Q: How does a binder cover a patch of aromatic and aliphatic side chains while also accommodating the arginines and lysines around it? That is the problem at this site on an HTH merR-type domain-containing protein from Enterococcus.

The target is: MYKISEVSKMIGFSVPTLRYYEELGISAPAKNKSGYREYSEADVEWLRFIHRLKHTGMDLESIKKYSQLRSQGDQTIEKRMKLLATQRNRLLTEKRKIEQHLTFLEEKQKTYKEMLADRDR

The starting 84-residue minibinder is: SEEEEKEKMKIIARLYVDIIRDVAGDEIGMEYSMEFREDDDGDEVNHVEVKTSDGKEFSFSVDADTEVDNDEAIRDVIRLLLKQ

Structure prediction before any mutation:
């Protein structure tokens, strides 16, 4: 079992973020006899997954929806797959834009290499 | 020392207020207050209450070991809170 401050250091979410993630329904740690938050190993692994989703660029509303759907069990798998697919498609669009920029730069470098070859003749 | 920890908490809370101003933009007024207390996890914290000119209210608490989040996680939370 882990304190909220330990989870913050282990995963990289700030304590304020972790507390709001609880209010938003993204996490649900138990409380000990003194009323303090205790995160299980399963809670930590779930938050590692959430941290990974965040770093794909998934927005917070989608992360909330994903978390809500997961808590409902296997009947929501298709809805969860749709959320992941939407983010995957967004990333593929950004990848294509980056590839277009790389192609533009490569073509310009090729032009300058030809100009240098002509200059040096 | 306790005075050093309180000073760290003031600095960290100010950095979070700066993040909130950055997300909110210059057009929204903000008032805030700070109070040192023990939180509901038993930690000594600086508790900050924020009220915006458009009526949003929210709070956060920081301790002396809170690392200011440099990724978009807390900014996304703030964006959500400001849209409610």
């Amino acid at each position: 079992m882990y304190k909220i401050s330990e989870v913050s250091k282990m995963i990289g979410f700030s304590v304020p973020t972790l507390r709001y993630y609880e209010e938003l329904g993204i996490s649900a740690p138990a409380k000990n006899k003194s009323g303090y938050r205790e995160y299980s190993e399963a809670d930590v692994e779930w938050l590692r997954f959430i941290h990974r989703l965040k770093h794909t660029g998934m927005d917070l509303e989608s992360i909330k929806k994903y978390s809500q759907l997961r808590s409902q069990g296997d009947q929501t798998i298709e809805k969860r797959m749709k959320l992941l697919a939407t983010q995957r498609n967004r990333l593929l669009t950004e990848k294509r834009k980056i590839e277009q920029h790389l192609t533009f730069l490569e073509e310009k470098q090729k032009t300058y290499k030809e100009m240098l070859a002509d200059r040096d003749r | 020392s306790e005075e050093e920890e309180k000073e760290k908490m003031k600095i960290i809370a100010r950095l979070y207020v700066d993040i909130i101003r950055d997300v909110a933009g210059d057009e929204i007024g903000m008032e805030y207050s700070m109070e040192f207390r023990e939180d509901d996890d038993g930690d000594e914290v600086n508790h900050v209450e924020v009220k915006t000119s458009d009526g949003k209210e929210f709070s956060f608490s920081v301790d002396a070991d809170t690392e200011v989040d440099n990724d978009e996680a807390i900014r996304d939370v703030i964006r959500l809170l400001l849209k409610q």

A: Every structure and outcome here comes from prediction, and none from measurement. The binder's second helix lies across the target's Pro16, Tyr20, Tyr21, Leu24 and Leu60. The binder's Asp39, Asp40 and Asp41 pair with target Arg19, and the latter two also with Arg37. Each candidate is made from, and compared with, the best design so far: the incumbent.

Q: How would you characterise the effect of F58Y?

A: Very unfavourable: predicted binding suffers greatly. Binder Phe58, on the third strand, only grazes target Tyr20, yet with tyrosine no reliable complex emerges. So slight a contact does not explain the loss.

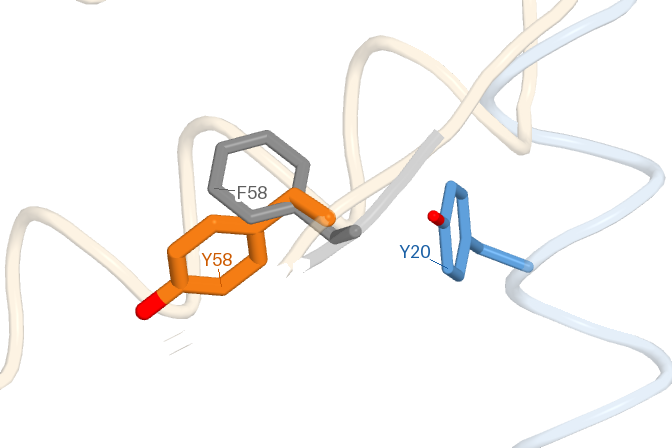
F58Y beside target Tyr20, overlaid on the incumbent's pose, with the old side chain gray, the new one orange and target residues blue. Throughout, dashed lines are the polar contacts of just the one model drawn; the discussion ignores those that don't recur across predictions.

Q: How do you rate D41G+F60Y+D65T+D71I?

A: Very harmful, most likely, and the binder cannot be placed with confidence. Glycine removes the loop carboxylate that bridges to target Arg19 and Arg37 and hydrogen-bonds to the Arg37 backbone. The other edited residues only skim the target, so D41G is a plausible cause, though it is not isolated.

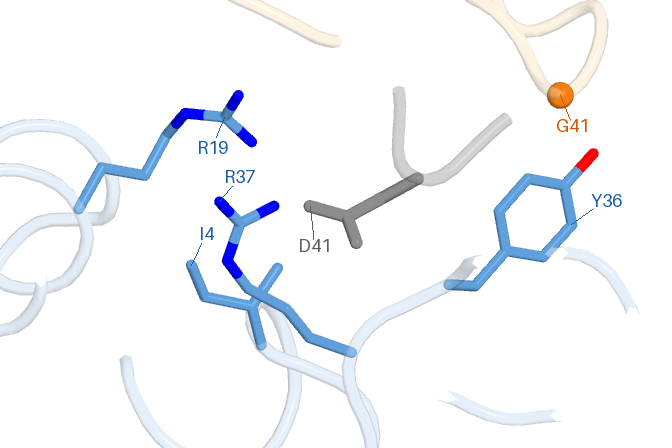
D41G overlaid on the incumbent's pose, near target Ile4, Arg19, Tyr36 and Arg37.

Q: What consequence does Y16W+D40E+S59D+L80A have?

A: Predicted binding becomes much weaker, with no dependable pose. In the incumbent, Tyr16 hydrogen-bonds to target Ser14, Asp40 pairs with the arginines, the Ser59 backbone bonds to target Tyr20, and Leu80 rests on target Leu24 and Leu60. With all of them changed, blame cannot be assigned.

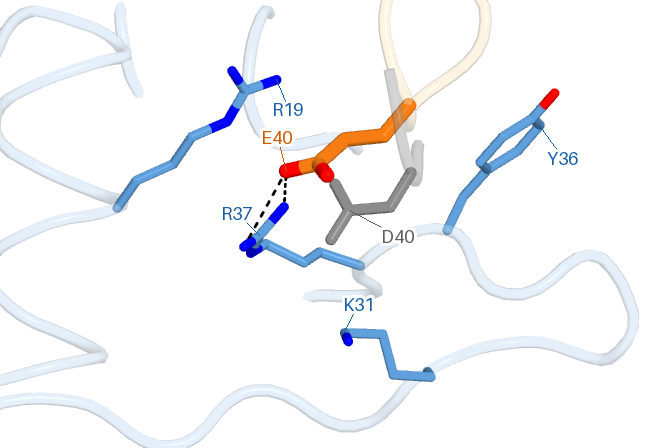
D40E with target Arg19, Lys31, Tyr36 and Arg37.

Q: Does F60D improve binding?

A: No, it makes predicted binding far worse and leaves the docking uncertain. Binder Phe60, on the third strand, just brushes target Pro16. A charge in place of that ring may disturb the binder's own hydrophobic packing.

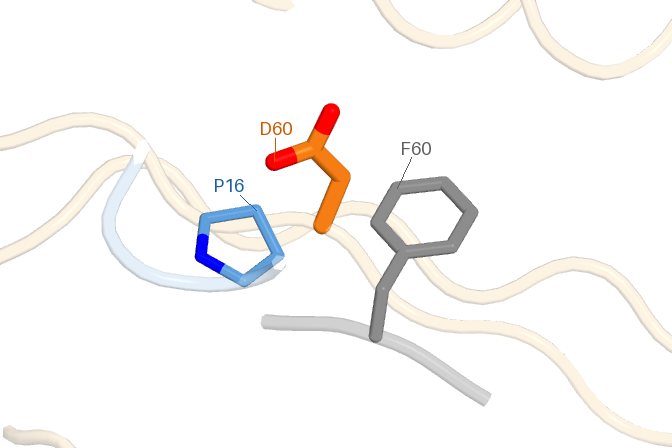
F60D beside target Pro16.

Q: How do you evaluate the effect of D40A on affinity?

A: Computed affinity drops sharply, and no convincing complex remains. Alanine cannot make the salt bridges from the binder's loop to target Arg19 and Arg37. As a lone edit, it suggests that the neighbouring aspartates cannot cover for Asp40.

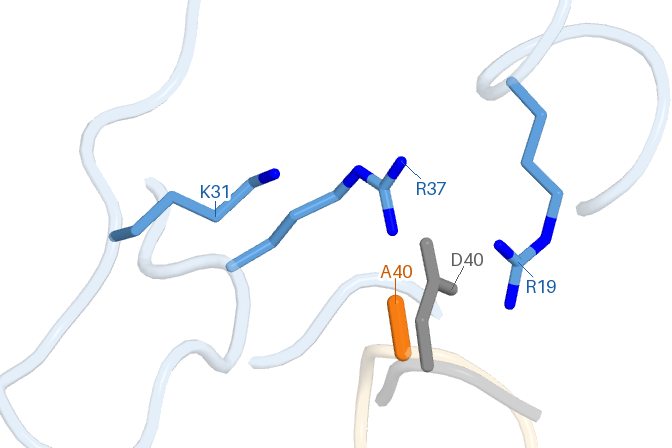
D40A with target Arg19, Lys31 and Arg37.

Q: True or false: D40S+E67H+E72D+L81Y makes a weaker binder.

A: True, it is predicted to be far weaker, with no settled pose. Serine is polar but lacks the charge that Asp40 offers the target's arginines. Binder Leu81 lies against target Tyr20, while Glu67 and Glu72 only graze the target. The lost carboxylate could suffice, but the other edits may contribute.

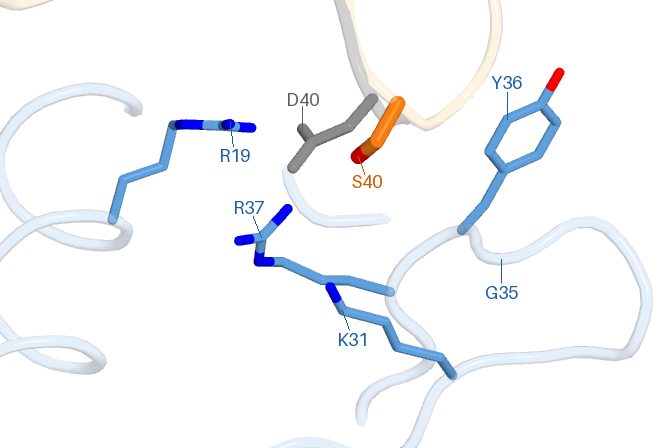
D40S overlaid on the incumbent's pose, near target Arg19, Lys31, Tyr36 and Arg37.

Q: How would you characterise D41Q+F58L+E72W?

A: Strongly unfavourable in the prediction, which yields no trustworthy arrangement. Glutamine can hydrogen-bond, but cannot replace the salt bridges from binder Asp41 to target Arg19 and Arg37. The simultaneous edits at two marginal contacts leave its share unclear.

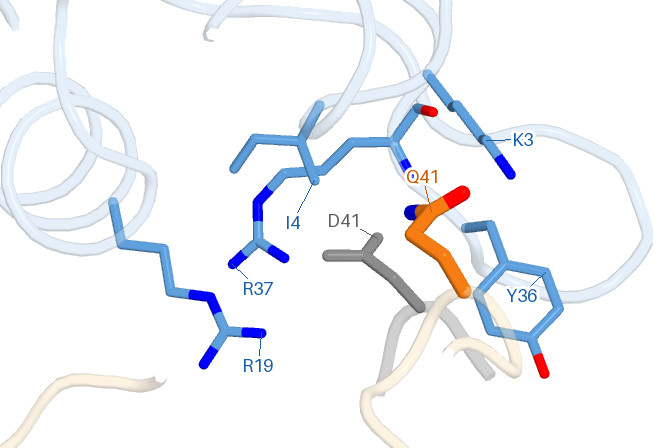
D41Q with target Lys3, Ile4, Arg19, Tyr36 and Arg37.

Q: How do you rate L80Y?

A: Highly beneficial, the prediction says, and it becomes the incumbent. Leucine on the binder's second helix meets target Leu24 and Leu60. Tyrosine keeps those contacts, extends to target Glu61 and Lys64, and hydrogen-bonds to Lys64. The broader coverage appears to outweigh binder Asp76 losing touch with target Leu60.

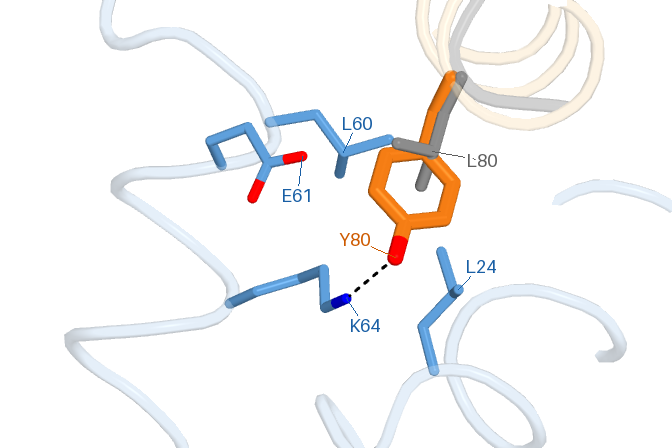
L80Y among target Leu24, Leu60, Glu61 and Lys64.

Q: What consequence does Y80F have?

A: Essentially none; predicted binding is about the same, and the incumbent keeps Tyr80. Phenylalanine still sits against target Leu24 and Leu60 but gives up Glu61 and Lys64, while binder Val77 gains contact with Leu60. This suggests that the aromatic ring matters more than the hydroxyl.

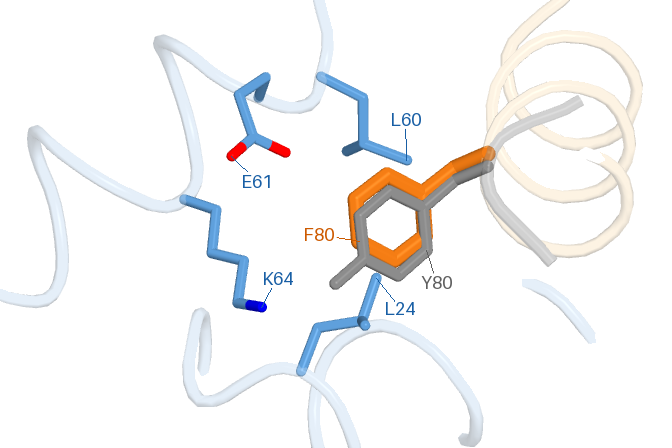
Y80F among target Leu24, Leu60, Glu61 and Lys64.

Q: Does Y16L improve binding?

A: No, modelled binding is much worse and the pose becomes unreliable. Tyr16, on the binder's first helix, hydrogen-bonds to target Ser14 and leans on Pro16. Aromatic faces suit proline rings, and branched leucine may be a poor substitute.

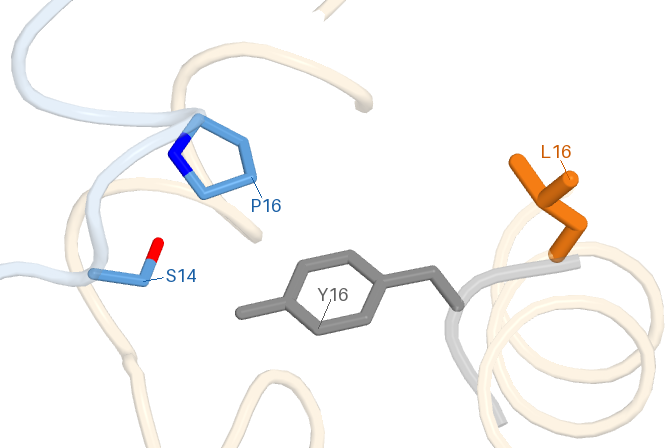
Y16L overlaid on the incumbent's pose, beside target Ser14 and Pro16.

Q: What does Y16F+M30I+N70G do to affinity?

A: Predicted affinity increases, and all three edits pass into the new incumbent. Binder Phe16 loses the hydrogen bond but fits against target Ser14 and Pro16. Binder position 30, on the first strand, has no lasting target contact either way, while Gly70 brings a loop just within reach of target Gly12. Binder Asp76 also regains target Leu60. This comparison alone credits no single edit.

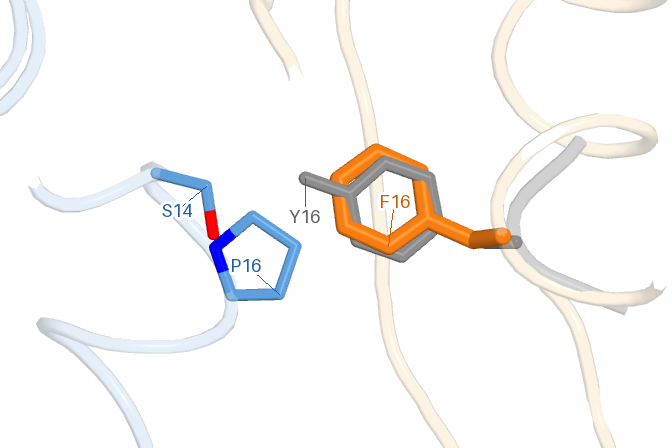
Y16F beside target Ser14 and Pro16.

Q: True or false: A73D weakens binding.

A: True, it is predicted to become weaker. On the binder's second helix, aspartate keeps alanine's contact with target Phe13 and adds a salt bridge to Lys54. Despite other gains, binder Phe16, Phe60 and Asp76 lose their packing against target Ser14, Pro16 and Leu60, respectively. The new charge pair may come at the expense of overall fit.

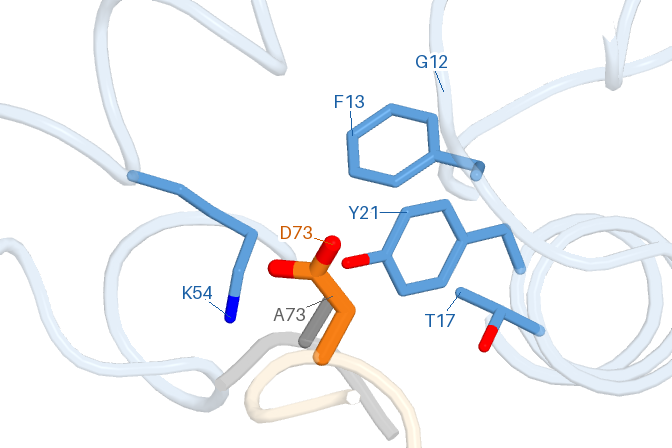
A73D with target Gly12, Phe13, Thr17, Tyr21 and Lys54.

Q: How would you characterise I74F?

A: Very unfavourable: expected binding suffers badly. This second-helix position still meets target Pro16 and adds a backbone hydrogen bond to Thr17. However, binder Phe16 comes away from target Ser14 and Pro16, and binder Asp76 from Leu60. In this setting the two phenylalanines may compete for room around the proline.

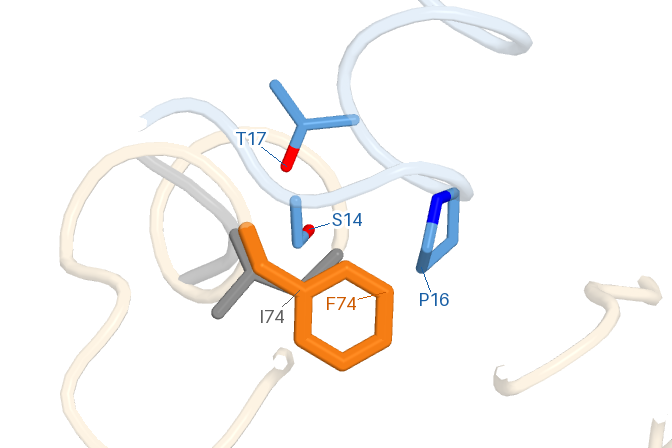
I74F with target Ser14, Pro16 and Thr17.

Q: How do you rate E67I+D69I+Y80K?

A: Very harmful, most likely, with no credible complex predicted. Binder Glu67 is peripheral, but the loop's Asp69 hydrogen-bonds to target Ser14 and Thr17, which an isoleucine side chain cannot do. Y80K trades the ring for a positive charge near target Lys64. Either change could be costly.

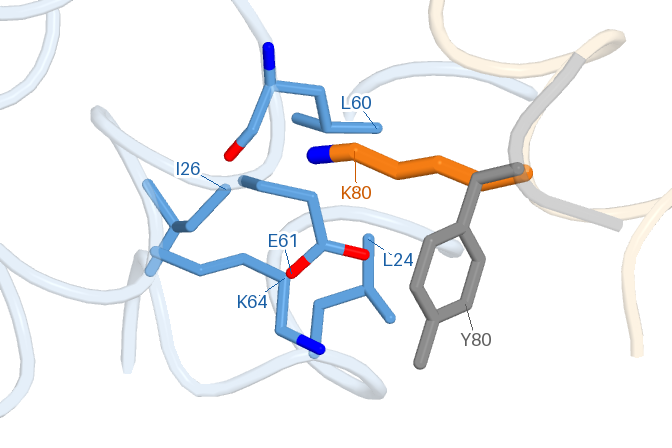
Y80K overlaid on the incumbent's pose, among target Leu24, Ile26, Leu60, Glu61 and Lys64.

Q: What consequence does F16Y have?

A: Computed binding becomes far weaker. The pose shifts, and where phenylalanine meets target Ser14 and Pro16, tyrosine holds no stable contact. Binder Phe60 and Asp76 lose packing too. With the incumbent's Ile30 and Gly70 present, the added hydroxyl seems poorly accommodated.

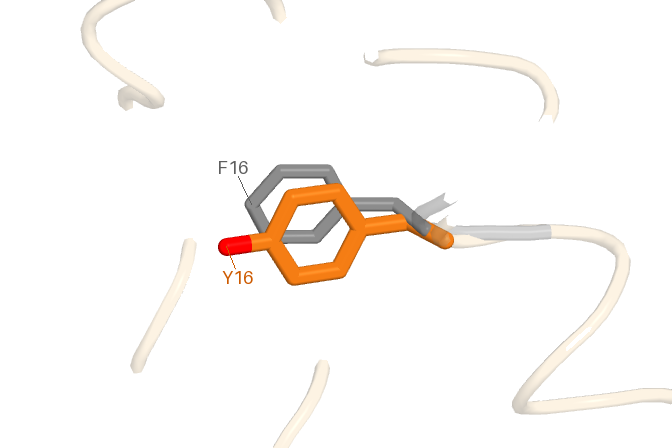
F16Y, with the incumbent laid onto the candidate's pose.

Q: Does F16L improve binding?

A: No, it makes predicted binding far worse, with no clear placement of the binder. The ring that covers target Ser14 and Pro16 is gone. Leucine fares badly in place of either aromatic residue, so hydrophobicity alone appears insufficient.

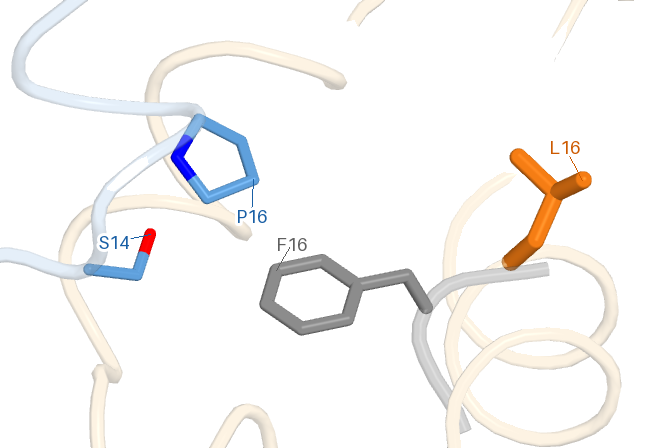
F16L overlaid on the incumbent's pose, beside target Ser14 and Pro16.

Q: How do you evaluate F16Y+I30M+A73D+I74F?

A: Predicted affinity increases, and this becomes the incumbent. Binder Tyr16 touches target Pro16, Asp73 bridges to target Lys54, and Phe74 spans target Pro16 and Tyr20 with a backbone hydrogen bond to Thr17. Binder Asp71 gains a hydrogen bond to target Ser14 and Val77 reaches target Leu60, although binder Phe60 and Asp76 lose packing.

Three of these edits hurt individually, so their effects depend on context. Together they may seat the helix differently, since Phe74 does not reach target Tyr20 as a lone edit. The part played by I30M, which makes no steady target contact, is unresolved.

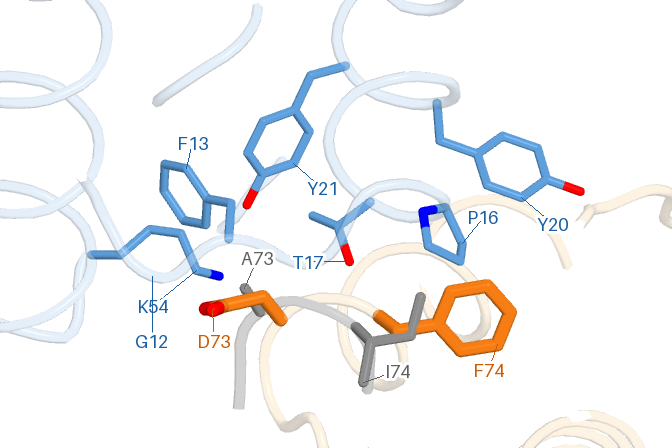
A73D+I74F with target Phe13, Pro16, Thr17, Tyr20, Tyr21 and Lys54.

Q: True or false: D40A+D41T+V77W weakens binding.

A: True, modelled binding is far weaker and the pose is in doubt. The binder's loop loses carboxylates that engage target Arg19 and Arg37. Tryptophan may also be too bulky where Val77 nestles against target Tyr20, Tyr21 and Leu60, but its effect is not separable.

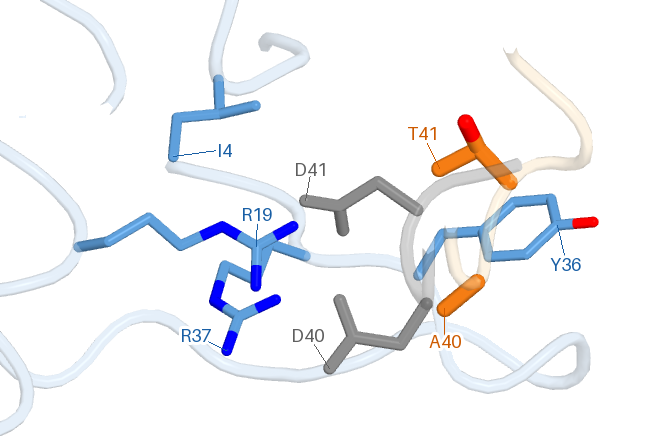
D40A+D41T overlaid on the incumbent's pose, near target Ile4, Arg19, Tyr36 and Arg37.

Q: How would you characterise E44L+N46L+Y80F?

A: Unfavourable: predicted binding suffers. Binder Phe80 keeps tyrosine's packing but not its hydrogen bond to target Lys64. Positions 44 and 46, on the binder's second strand, have no sustained target contact before or after. Yet binder Asp39, Asp40 and Asp41 all lose their bridges to target Arg19, as the loop picks up target Tyr36 and Lys3. Since Y80F alone is neutral in an earlier background, the strand edits may be acting indirectly.

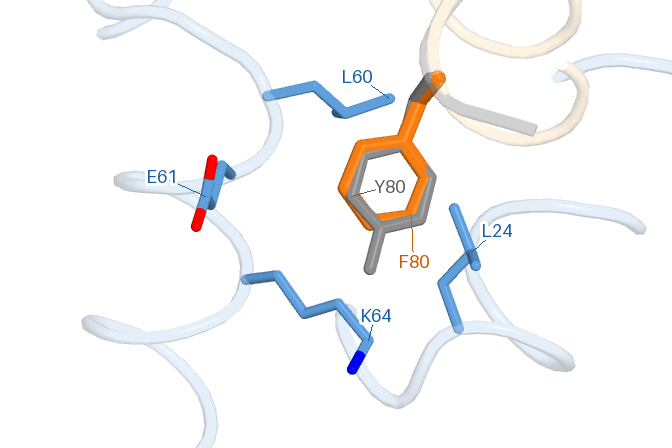
Y80F with target Leu24, Leu60, Glu61 and Lys64.

Q: Which design ranks highest overall?

A: The one carrying N70G+A73D+I74F+L80Y relative to the start. It is predicted to bind far better than the start, with a confidently modelled interface.

Its sequence is: SEEEEKEKMKIIARLYVDIIRDVAGDEIGMEYSMEFREDDDGDEVNHVEVKTSDGKEFSFSVDADTEVDGDEDFRDVIRYLLKQ

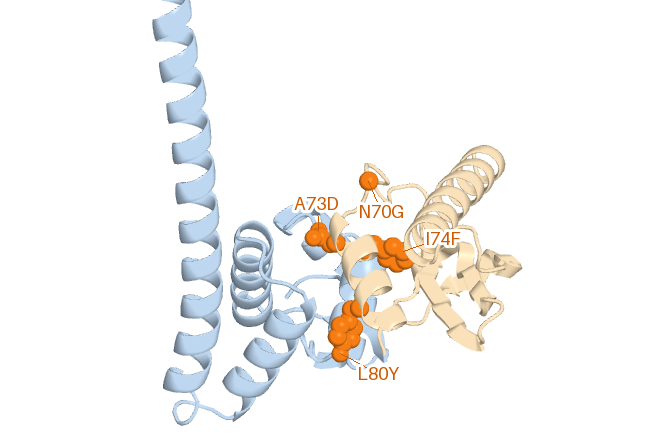
The whole final complex, with the target pale blue, the binder pale orange and side chains that differ from the start as orange spheres.

Q: What does this target want from a binder?

A: The predictions favour aspartates at binder positions 39 to 41, facing target Arg19 and Arg37, with the clearest evidence for Asp40. They also favour a hydrophobic helix face: Val77 and Leu81 against target Tyr20, and tyrosine or phenylalanine at 80 over target Leu24 and Leu60.

Near target Pro16, they favour an aromatic residue at binder position 16, matched to its surroundings. Tyr16, Phe74 and an Asp73 that pairs with target Lys54 do well together alongside Met30 and Gly70, though each is harmful when introduced alone into the Phe16, Ile30 design.

The predictions disfavour neutralising the binder's acidic loop, leucine at 16, tyrosine at 58 and aspartate at 60, even though those last two positions start with little target contact. Less certainly, because the edits come in groups, they argue against isoleucine at 69, lysine at 80, tryptophan at 77 and leucines at 44 and 46.